Target, an NADH:ubiquinone oxidoreductase intermediate-associated protein 30 domain-containing protein from Pseudomonadota: MQLNPTWEFVSDRVMGGVSEGALSIASHEGQPVARLTGRVSLENNGGFVQMAFDVTPDGSALDASKWAGLEITLRGNGETYDIRLRTAQLTRPWQSFRTQVTATPSWRIARLPFDRFEPHRTTQSFDPAALRRIGVLAIGKVFEADISVAQVGFYR

Starting design, an 80-residue minibinder: MTLEEKLIEFHKTLPKEYQDYLLEFAEYVRQEKPNYVTNEDAIDALLFFGETPGVTSKDKLMMFQFAMMLMKGPEGRKVV

The predicted pose of the binder on its target:
Amino acid sequence: MQLNPTWEFVSDRVMGGVSEGALSIASHEGQPVARLTGRVSLENNGGFVQMAFDVTPDGSALDASKWAGLEITLRGNGETYDIRLRTAQLTRPWQSFRTQVTATPSWRIARLPFDRFEPHRTTQSFDPAALRRIGVLAIGKVFEADISVAQVGFYR
Amino acid sequence: MTLEEKLIEFHKTLPKEYQDYLLEFAEYVRQEKPNYVTNEDAIDALLFFGETPGVTSKDKLMMFQFAMMLMKGPEGRKVV
């Protein structure tokens, strides 16, 4: 199953950080490609650039429990990026589930099983029946971000 | 009026839910790590406030500044 992301860009600059970044949308072989670029800086208590989307247009949860995990078509500059999931089961906005992915120079399909996502600031386990939002983050160290995502979906 | 006093007054203008979230997040971080604040704590506060709907960018900055003040506490814990 493929999702149809409406990607949003957020960075630490709105809160006084100095990371520089951009989200651009291009077409590749009739498919939209979202590209997250920038320089992540830890100055002024910053340290991220992000692109993210709600899995449904109205922001409600999607039941993904019949699939084994996420399937992301991606490429980039060889750096490691967080994939973060948020669900309707979470009771606080700072909670998430996370794993990492390497943005290899050639396009590839990364398969991320749901049980690979570790809880962040929660003791709950990820519930695929309640998936709400998916984020791609360049976070937590000084580096140049360059990751492109063509397709996001689920696999069996 | 000091920055601290301005941030305290700003906090009172937020919707009750976000007033509570700011206090709760700061307390969670302080209980988890009694002696310091990490860059990850600051970054998670940025992510949380950066995604808050219906709040202006200026208000998000003040939310973050208040959260950092609370996490550091009167003792001025270091960010590591």
């Amino acid at each position: 199953m493929q999702l149809n992301p409406t990607w949003e860009f957020v960075s630490d600059r709105v809160m006084g950080g100095v990371s520089e970044g951009a989200l651009s949308i291009a077409s590749h072989e009739g498919q939209p490609v979202a590209r997250l670029t920038g320089r992540v800086s830890l100055e002024n208590n910053g340290g991220f650039v992000q692109m993210a989307f709600d899995v449904t247009p109205d922001g409600s949860a999607l039941d993904a429990s019949k699939w084994a995990g996420l399937e992301i078509t991606l490429r980039g500059n060889g750096e490691t990026y967080d994939i973060r999931l948020r669900t309707a089961q979470l009771t606080r906005p700072w909670q998430s589930f996370r794993t990492q992915v390497t943005a290899t120079p050639s396009w590839r399909i990364a398969r991320l099983p749901f049980d690979r996502f570790e809880p962040h600031r929660t003791t709950q386990s990820f519930d695929p029946a309640a998936l709400r939002r998916i984020g791609v983050l360049a976070i937590g160290k000084v580096f140049e971000a360059d990751i492109s995502v063509a397709q996001v979906g689920f696999y069996r | 009026m000091t920055l601290e006093e301005k941030l305290i007054e700003f906090h009172k203008t937020l919707p009750k839910e976000y007033q509570d979230y700011l206090l709760e997040f700061a307390e969670y971080v302080r209980q988890e790590k009694p002696n310091y604040v990490t860059n990850e704590d600051a970054i998670d506060a940025l992510l949380f406030f950066g995604e808050t709907p219906g709040v202006t960018s200026k208000d998000k900055l003040m939310m973050f500044q208040f959260a950092m003040m609370l996490m550091k506490g009167p003792e001025g814990r270091k960010v590591v």

The site on the target comprised a loop bearing Arg92, Pro93 and Trp94, a basic region including Arg84, Arg86, Arg98, Arg121 and Arg133, and a nonpolar surface formed by Val14, Met15, Phe48, Leu137 and Ile139. The binder faced it with helices 2, 3 and 4. All structures were modeled, and their implications for binding were estimates that had not been tested experimentally.

Each step was applied to the current lead, the best design up to that point, and compared with it. Residues below belong to the binder unless assigned to the target.

## Step 1: Y28E and L46Q

In the starting design, Tyr28 of helix 2 lay against target Arg121, and Leu46 of helix 3 against target Met15, Gly46 and Phe48. Once the binder acquired Y28E and L46Q, the complex was predicted to be more stable, and this variant became the current lead.

Glu28 touched and hydrogen-bonded to target Trp94, while Gln46 stayed on target Met15 and hydrogen-bonded to the backbone of target Asn45. Among other shifts, Glu32 lost its salt bridge to target Arg121. Either new side chain may have fitted better, but their contributions were not separated.

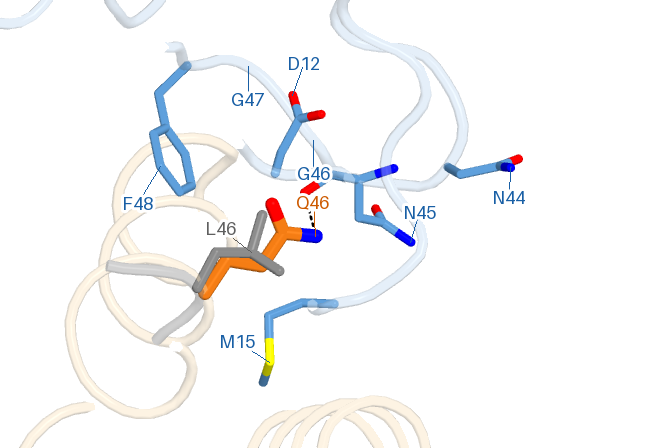
L46Q, with the old side chain in gray, the new one in orange and target residues, including Met15, Asn45 and Phe48, in blue. Dashes in these pictures mark polar contacts in a single prediction; the text follows the consensus of the predictions, so the two can differ.

## Step 2: E24R and A42K

Glu24 formed a salt bridge with target Arg92 and touched target Trp94, and Ala42 rested on target Asn45. For the E24R/A42K variant, the predicted strength of binding shrank sharply. The binder could not be placed reliably, so its new contacts were unknown. Trading a salt bridge for repulsion was a plausible cause, as was crowding by Lys42.

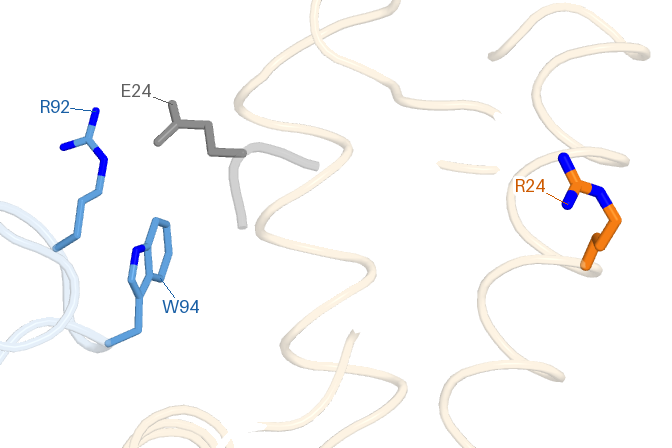
E24R, overlaid on the earlier design's pose, with target Arg92 and Trp94.

## Step 3: Y21D and F25Y

In helix 2, Tyr21 covered target Arg92, Pro93 and Trp94, and Phe25 met target Trp94 and Arg121. The Y21D/F25Y variant was expected to bind less tightly than the current lead. Asp21 reached only target Trp94, whereas Tyr25 kept both partners, which pointed to the lost ring at position 21 as the likelier cause.

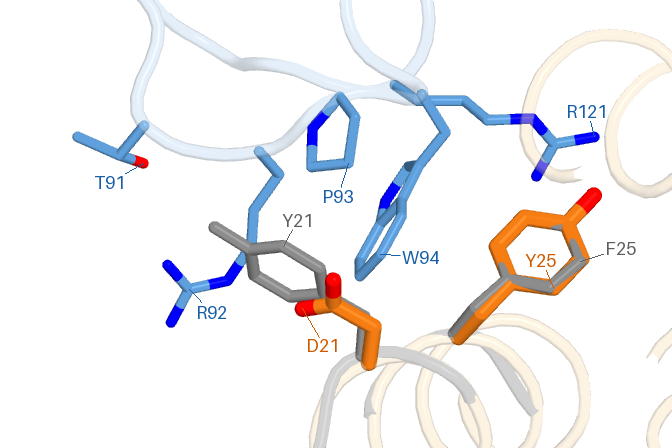
Y21D and F25Y with target Arg92, Pro93, Trp94 and Arg121.

## Step 4: L47F and K60R

Leu47 of helix 3 sat on target Phe48 and Leu137, and Lys60 of helix 4 on target Met15. The L47F/K60R variant of this binder was computed to bind far less tightly than the current lead. No trustworthy model of the complex emerged. Phenylalanine may have been too bulky for the space that leucine filled, although an effect of Arg60 could not be excluded.

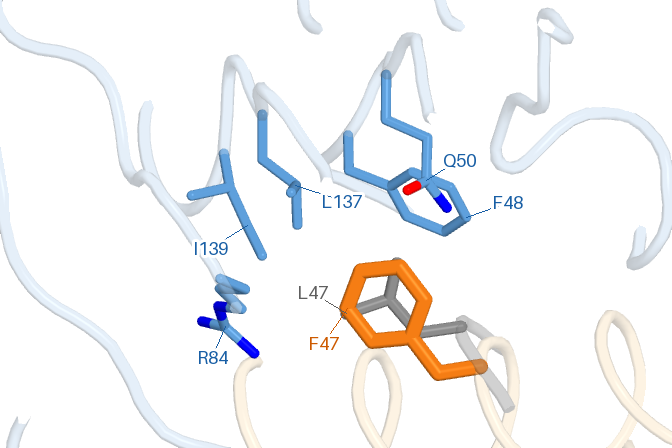
L47F with target Phe48, Gln50, Arg84, Leu137 and Ile139.

## Step 5: T52L and S57D

Thr52, in a loop, had no consistent contact with the target, and Ser57 of helix 4 only grazed target Val14. Predicted affinity for T52L/S57D was greatly improved, and both changes were carried forward.

Leu52 still lacked a regular partner, but Asp57 settled against target Val14. Phe49 and Leu61 gained contact with target Met15, and Gln46 with target Phe48. The pair may have seated the binder more closely on the nonpolar surface, though neither change could be credited alone.

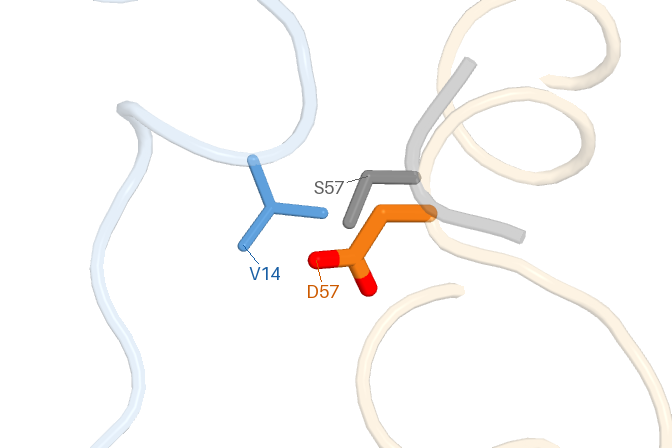
S57D with target Val14.

## Step 6: F49L

Phe49 of helix 3 leaned on target Met15. As for F49L, the binder ended up binding better in the prediction, and the variant became the current lead. Leu49 touched the same residue, so the contacts did not explain the gain. A smaller aliphatic side chain may simply have fitted the methionine more comfortably.

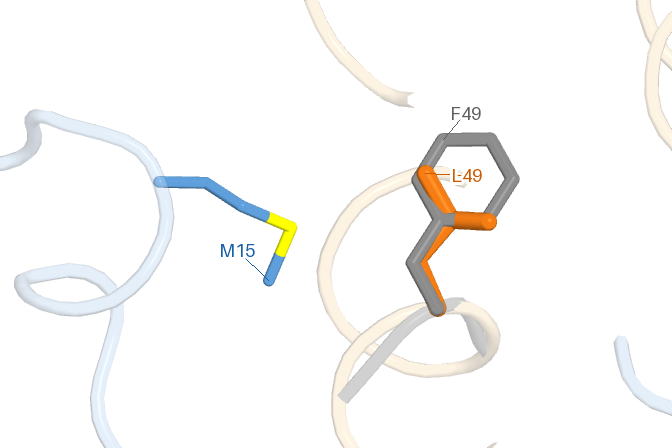
F49L with target Met15.

## Step 7: E28L

Glu28 lay against target Trp94 and hydrogen-bonded to it. With E28L, the complex was predicted to be about as stable as before, and Glu28 was retained. Leu28 preserved the packing without the hydrogen bond, suggesting that the bond added little or that nonpolar contact made up for it.

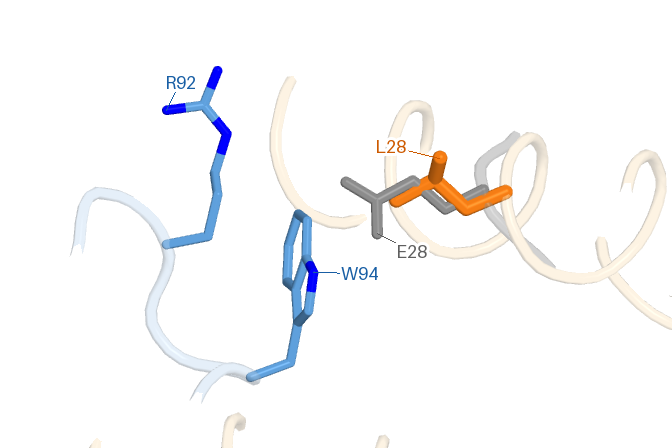
E28L with target Arg92 and Trp94.

## Step 8: D44R and D57Y

Asp44 of helix 3 formed salt bridges with target Arg84 and Arg121 and a hydrogen bond with target His120, while Asp57 touched target Val14. For the D44R/D57Y variant, the computed strength of binding fell steeply.

Tyr57 remained on target Val14, but Arg44 lost those polar bonds and brought a positive charge close to target Arg121. Glu40 and Asp41 also lost their salt bridges, although Glu51 gained one. Charge reversal among the target's arginines was probably the main cost.

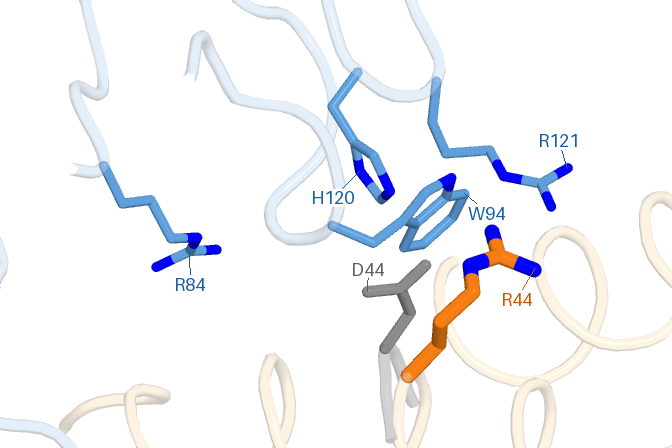
D44R with target Arg84, Trp94, His120 and Arg121.

## Step 9: E24D and F25Y

Glu24 paired with target Arg92, Phe25 touched target Arg121, and both bordered target Trp94. The E24D/F25Y variant was expected to bind about as well as the current lead and was not adopted. All these contacts survived, including the salt bridge, so a shorter acid and a hydroxylated ring apparently served the same roles.

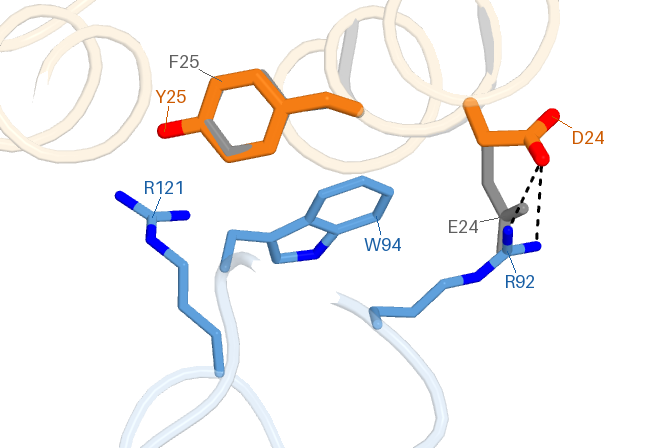
E24D and F25Y with target Arg92, Trp94 and Arg121.

## Step 10: F48S

The binder's Phe48, in helix 3, was packed against target Pro93 and Trp94. The F48S variant was modeled as binding far less tightly than the current lead. Ser48 still reached both residues, and Glu51 gained a salt bridge to target Arg132. A small polar side chain presumably buried much less of the proline and indole rings than phenylalanine had.

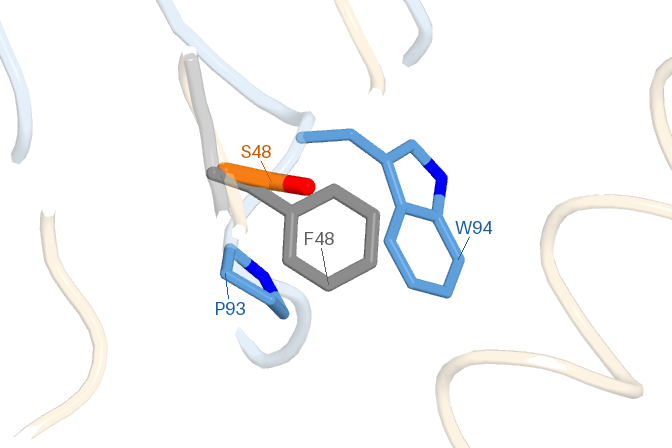
F48S with target Pro93 and Trp94.

## Step 11: Y21E and E40A

Tyr21 rested on target Pro93 and Trp94, and Glu40 of helix 3 formed a salt bridge with target Arg98. Predicted affinity for Y21E/E40A was severely compromised. Glu21 kept both neighbors, while Ala40 lost the bridge and only brushed target Arg121. A carboxylate was probably a poor substitute for tyrosine against these rings, though E40A may have contributed.

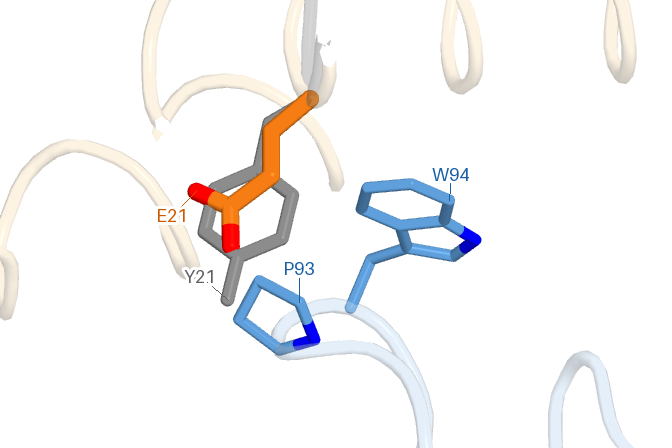
Y21E with target Pro93 and Trp94.

## Step 12: D44I and E51D

Asp44 bonded to target Arg84, His120 and Arg121, and Glu51 of helix 3 bridged target Arg86 and Arg133. With D44I and E51D, the binder ended up with weaker predicted binding.

Ile44 touched target His120 and Arg121 without polar bonds, and Asp51 paired with target Arg84 and Arg133. Helix 2 also lost some packing. Because position 51 still made salt bridges, removal of the acid at position 44 seemed the likelier cause.

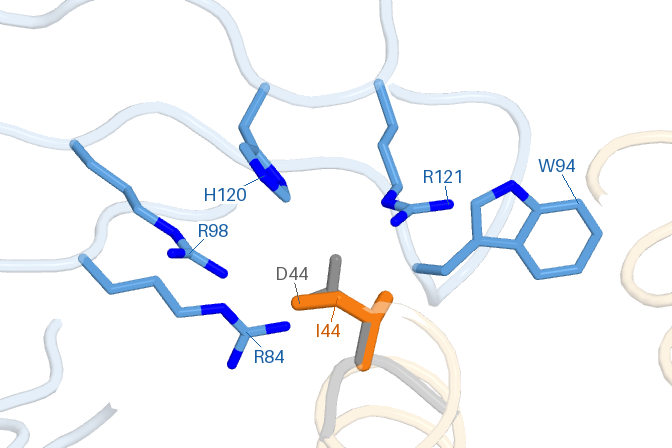
D44I with target Arg84, His120 and Arg121.

## Step 13: D57F and V79T

Asp57 contacted target Val14, and the loop residue Val79 made marginal contact with target Asn45. When the binder acquired D57F and V79T, the modeled complex was less stable. Phe57 stayed on target Val14, and Thr79 had no persistent partner. These small differences did not account for the result, but an aromatic ring beside the valine brought no evident benefit.

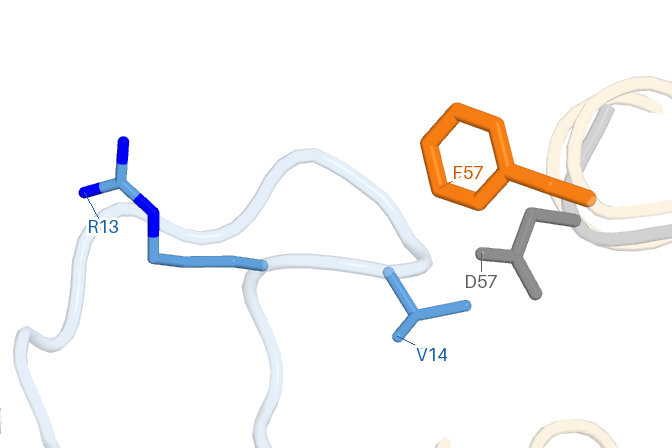
D57F with target Arg13 and Val14.

## Step 14: F25Y

Phe25 lay against target Trp94 and Arg121. For F25Y alone, the predicted strength of binding persisted, and the current lead was kept. Tyr25 made the same contacts, so its hydroxyl appeared neutral. This supported Y21D as the source of the loss in step 3, albeit on an earlier lead.

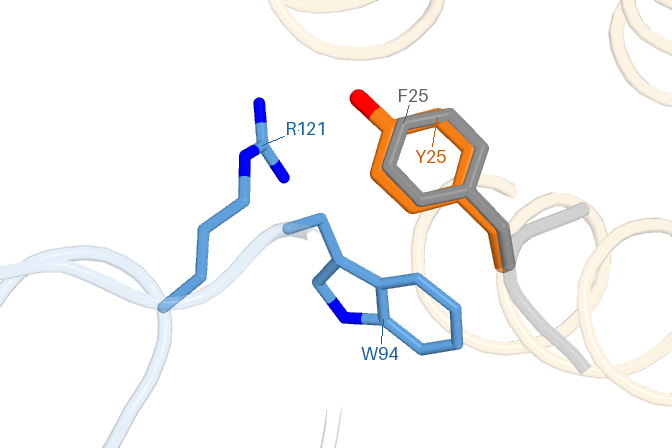
F25Y with target Trp94 and Arg121.

## Step 15: E40R and L61K

Glu40 paired with target Arg98, and Leu61 of helix 4 touched target Met15. The E40R/L61K variant was expected to bind about as well as the current lead, which remained in place.

Arg40 only skimmed target Arg121, Ile139 and Gly140, and Lys61 still met target Met15, perhaps through its aliphatic stem. Asp44 switched from target Arg84 to target Arg98, while Glu51 picked up target Arg84. This exchange among the acids may have absorbed the charge reversal.

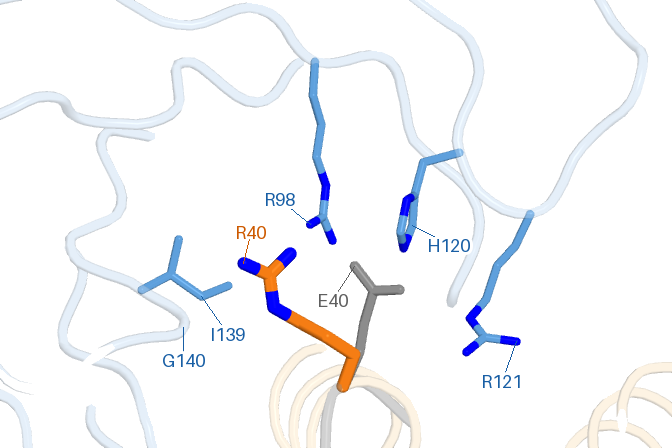
E40R with target Arg98, Arg121, Ile139 and Gly140.

## Step 16: F25V and F48V

The binder's Phe25 and Phe48 both contacted target Trp94, along with target Arg121 and Pro93, respectively. The F25V/F48V variant was computed to bind far less tightly than the current lead. Its position on the target was too uncertain to assign contacts. Two short valines probably could not replace the rings around the tryptophan, and their β-branching may also have weakened the helices.

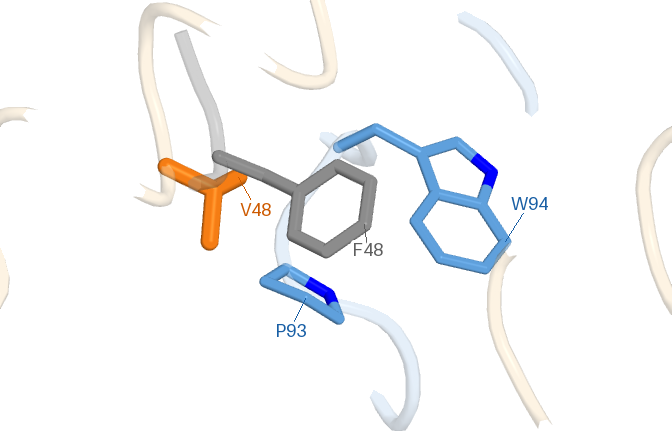
F48V with target Pro93 and Trp94.

## Step 17: Q46M

Gln46 touched target Met15 and Phe48 and hydrogen-bonded to the backbone of target Asn45. Predicted affinity for Q46M was essentially unaltered, and Gln46 was retained. Met46 spread across target Asp12, Met15, Asn45, Gly46 and Phe48, so broader packing may have offset the missing hydrogen bond.

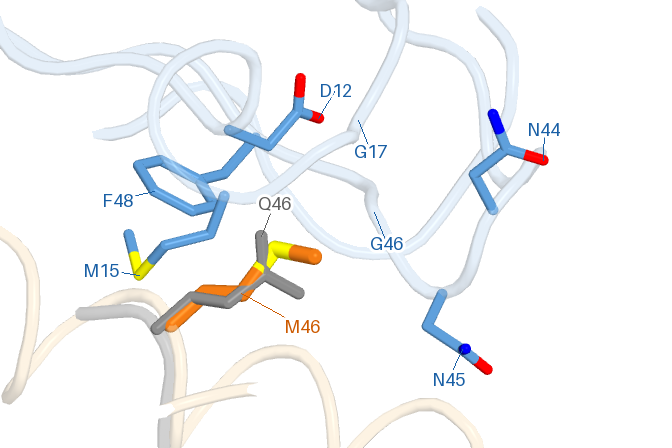
Q46M with target Asp12, Met15, Asn45, Gly46 and Phe48.

## Step 18: L49P and E51F

Leu49 rested on target Met15, and Glu51 formed salt bridges with target Arg86 and Arg133. As for L49P/E51F, the binder ended up binding far worse in the prediction.

Pro49 made no lasting contact, and Phe51 lay against target Arg86 with no charge to pair with it. Ile43, Lys60 and Phe64 also lost packing. Proline may have distorted helix 3, compounding the loss of the salt bridges.

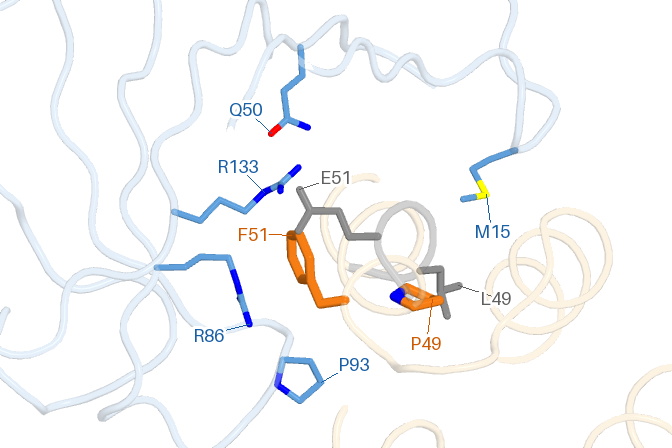
E51F and L49P with target Met15, Arg86 and Arg133.

## The resulting design

The best design overall was that of step 6, which carried Y28E, L46Q, F49L, T52L and S57D. Its interface was modeled with confidence, and it was predicted to bind far better than the start.

Final sequence: MTLEEKLIEFHKTLPKEYQDYLLEFAEEVRQEKPNYVTNEDAIDAQLFLGELPGVTDKDKLMMFQFAMMLMKGPEGRKVV

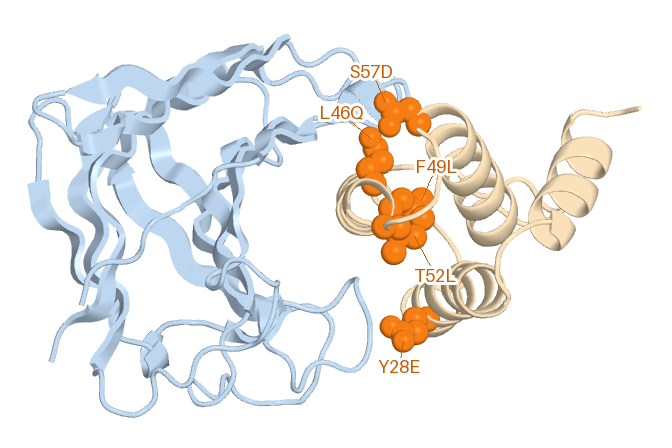
The final complex, with the target in pale blue, the binder in pale orange and side chains that differ from the start as orange spheres.

The predictions favored aromatic side chains around target Pro93 and Trp94. The evidence was clearest for the binder's Phe48, with support for Tyr21 and for either phenylalanine or tyrosine at position 25. Toward the target's arginines they favored acids, especially Asp44 and, less certainly, Glu51 and either glutamate or aspartate at position 24.

On the nonpolar surface, the favored design placed Ile43 and Leu47 against target Phe48, and leucine outperformed phenylalanine at position 49 beside target Met15. Leu52 and Asp57 were strongly favored as a pair, whereas positions 28, 40, 46 and 61 tolerated quite different side chains.

The predictions disfavored serine at position 48. Judging from paired changes, they also argued against acids at 21, arginine at 24, valines at 25 and 48, loss of the acid at 44, aromatic rings at 47, 51 or 57, and proline within helix 3.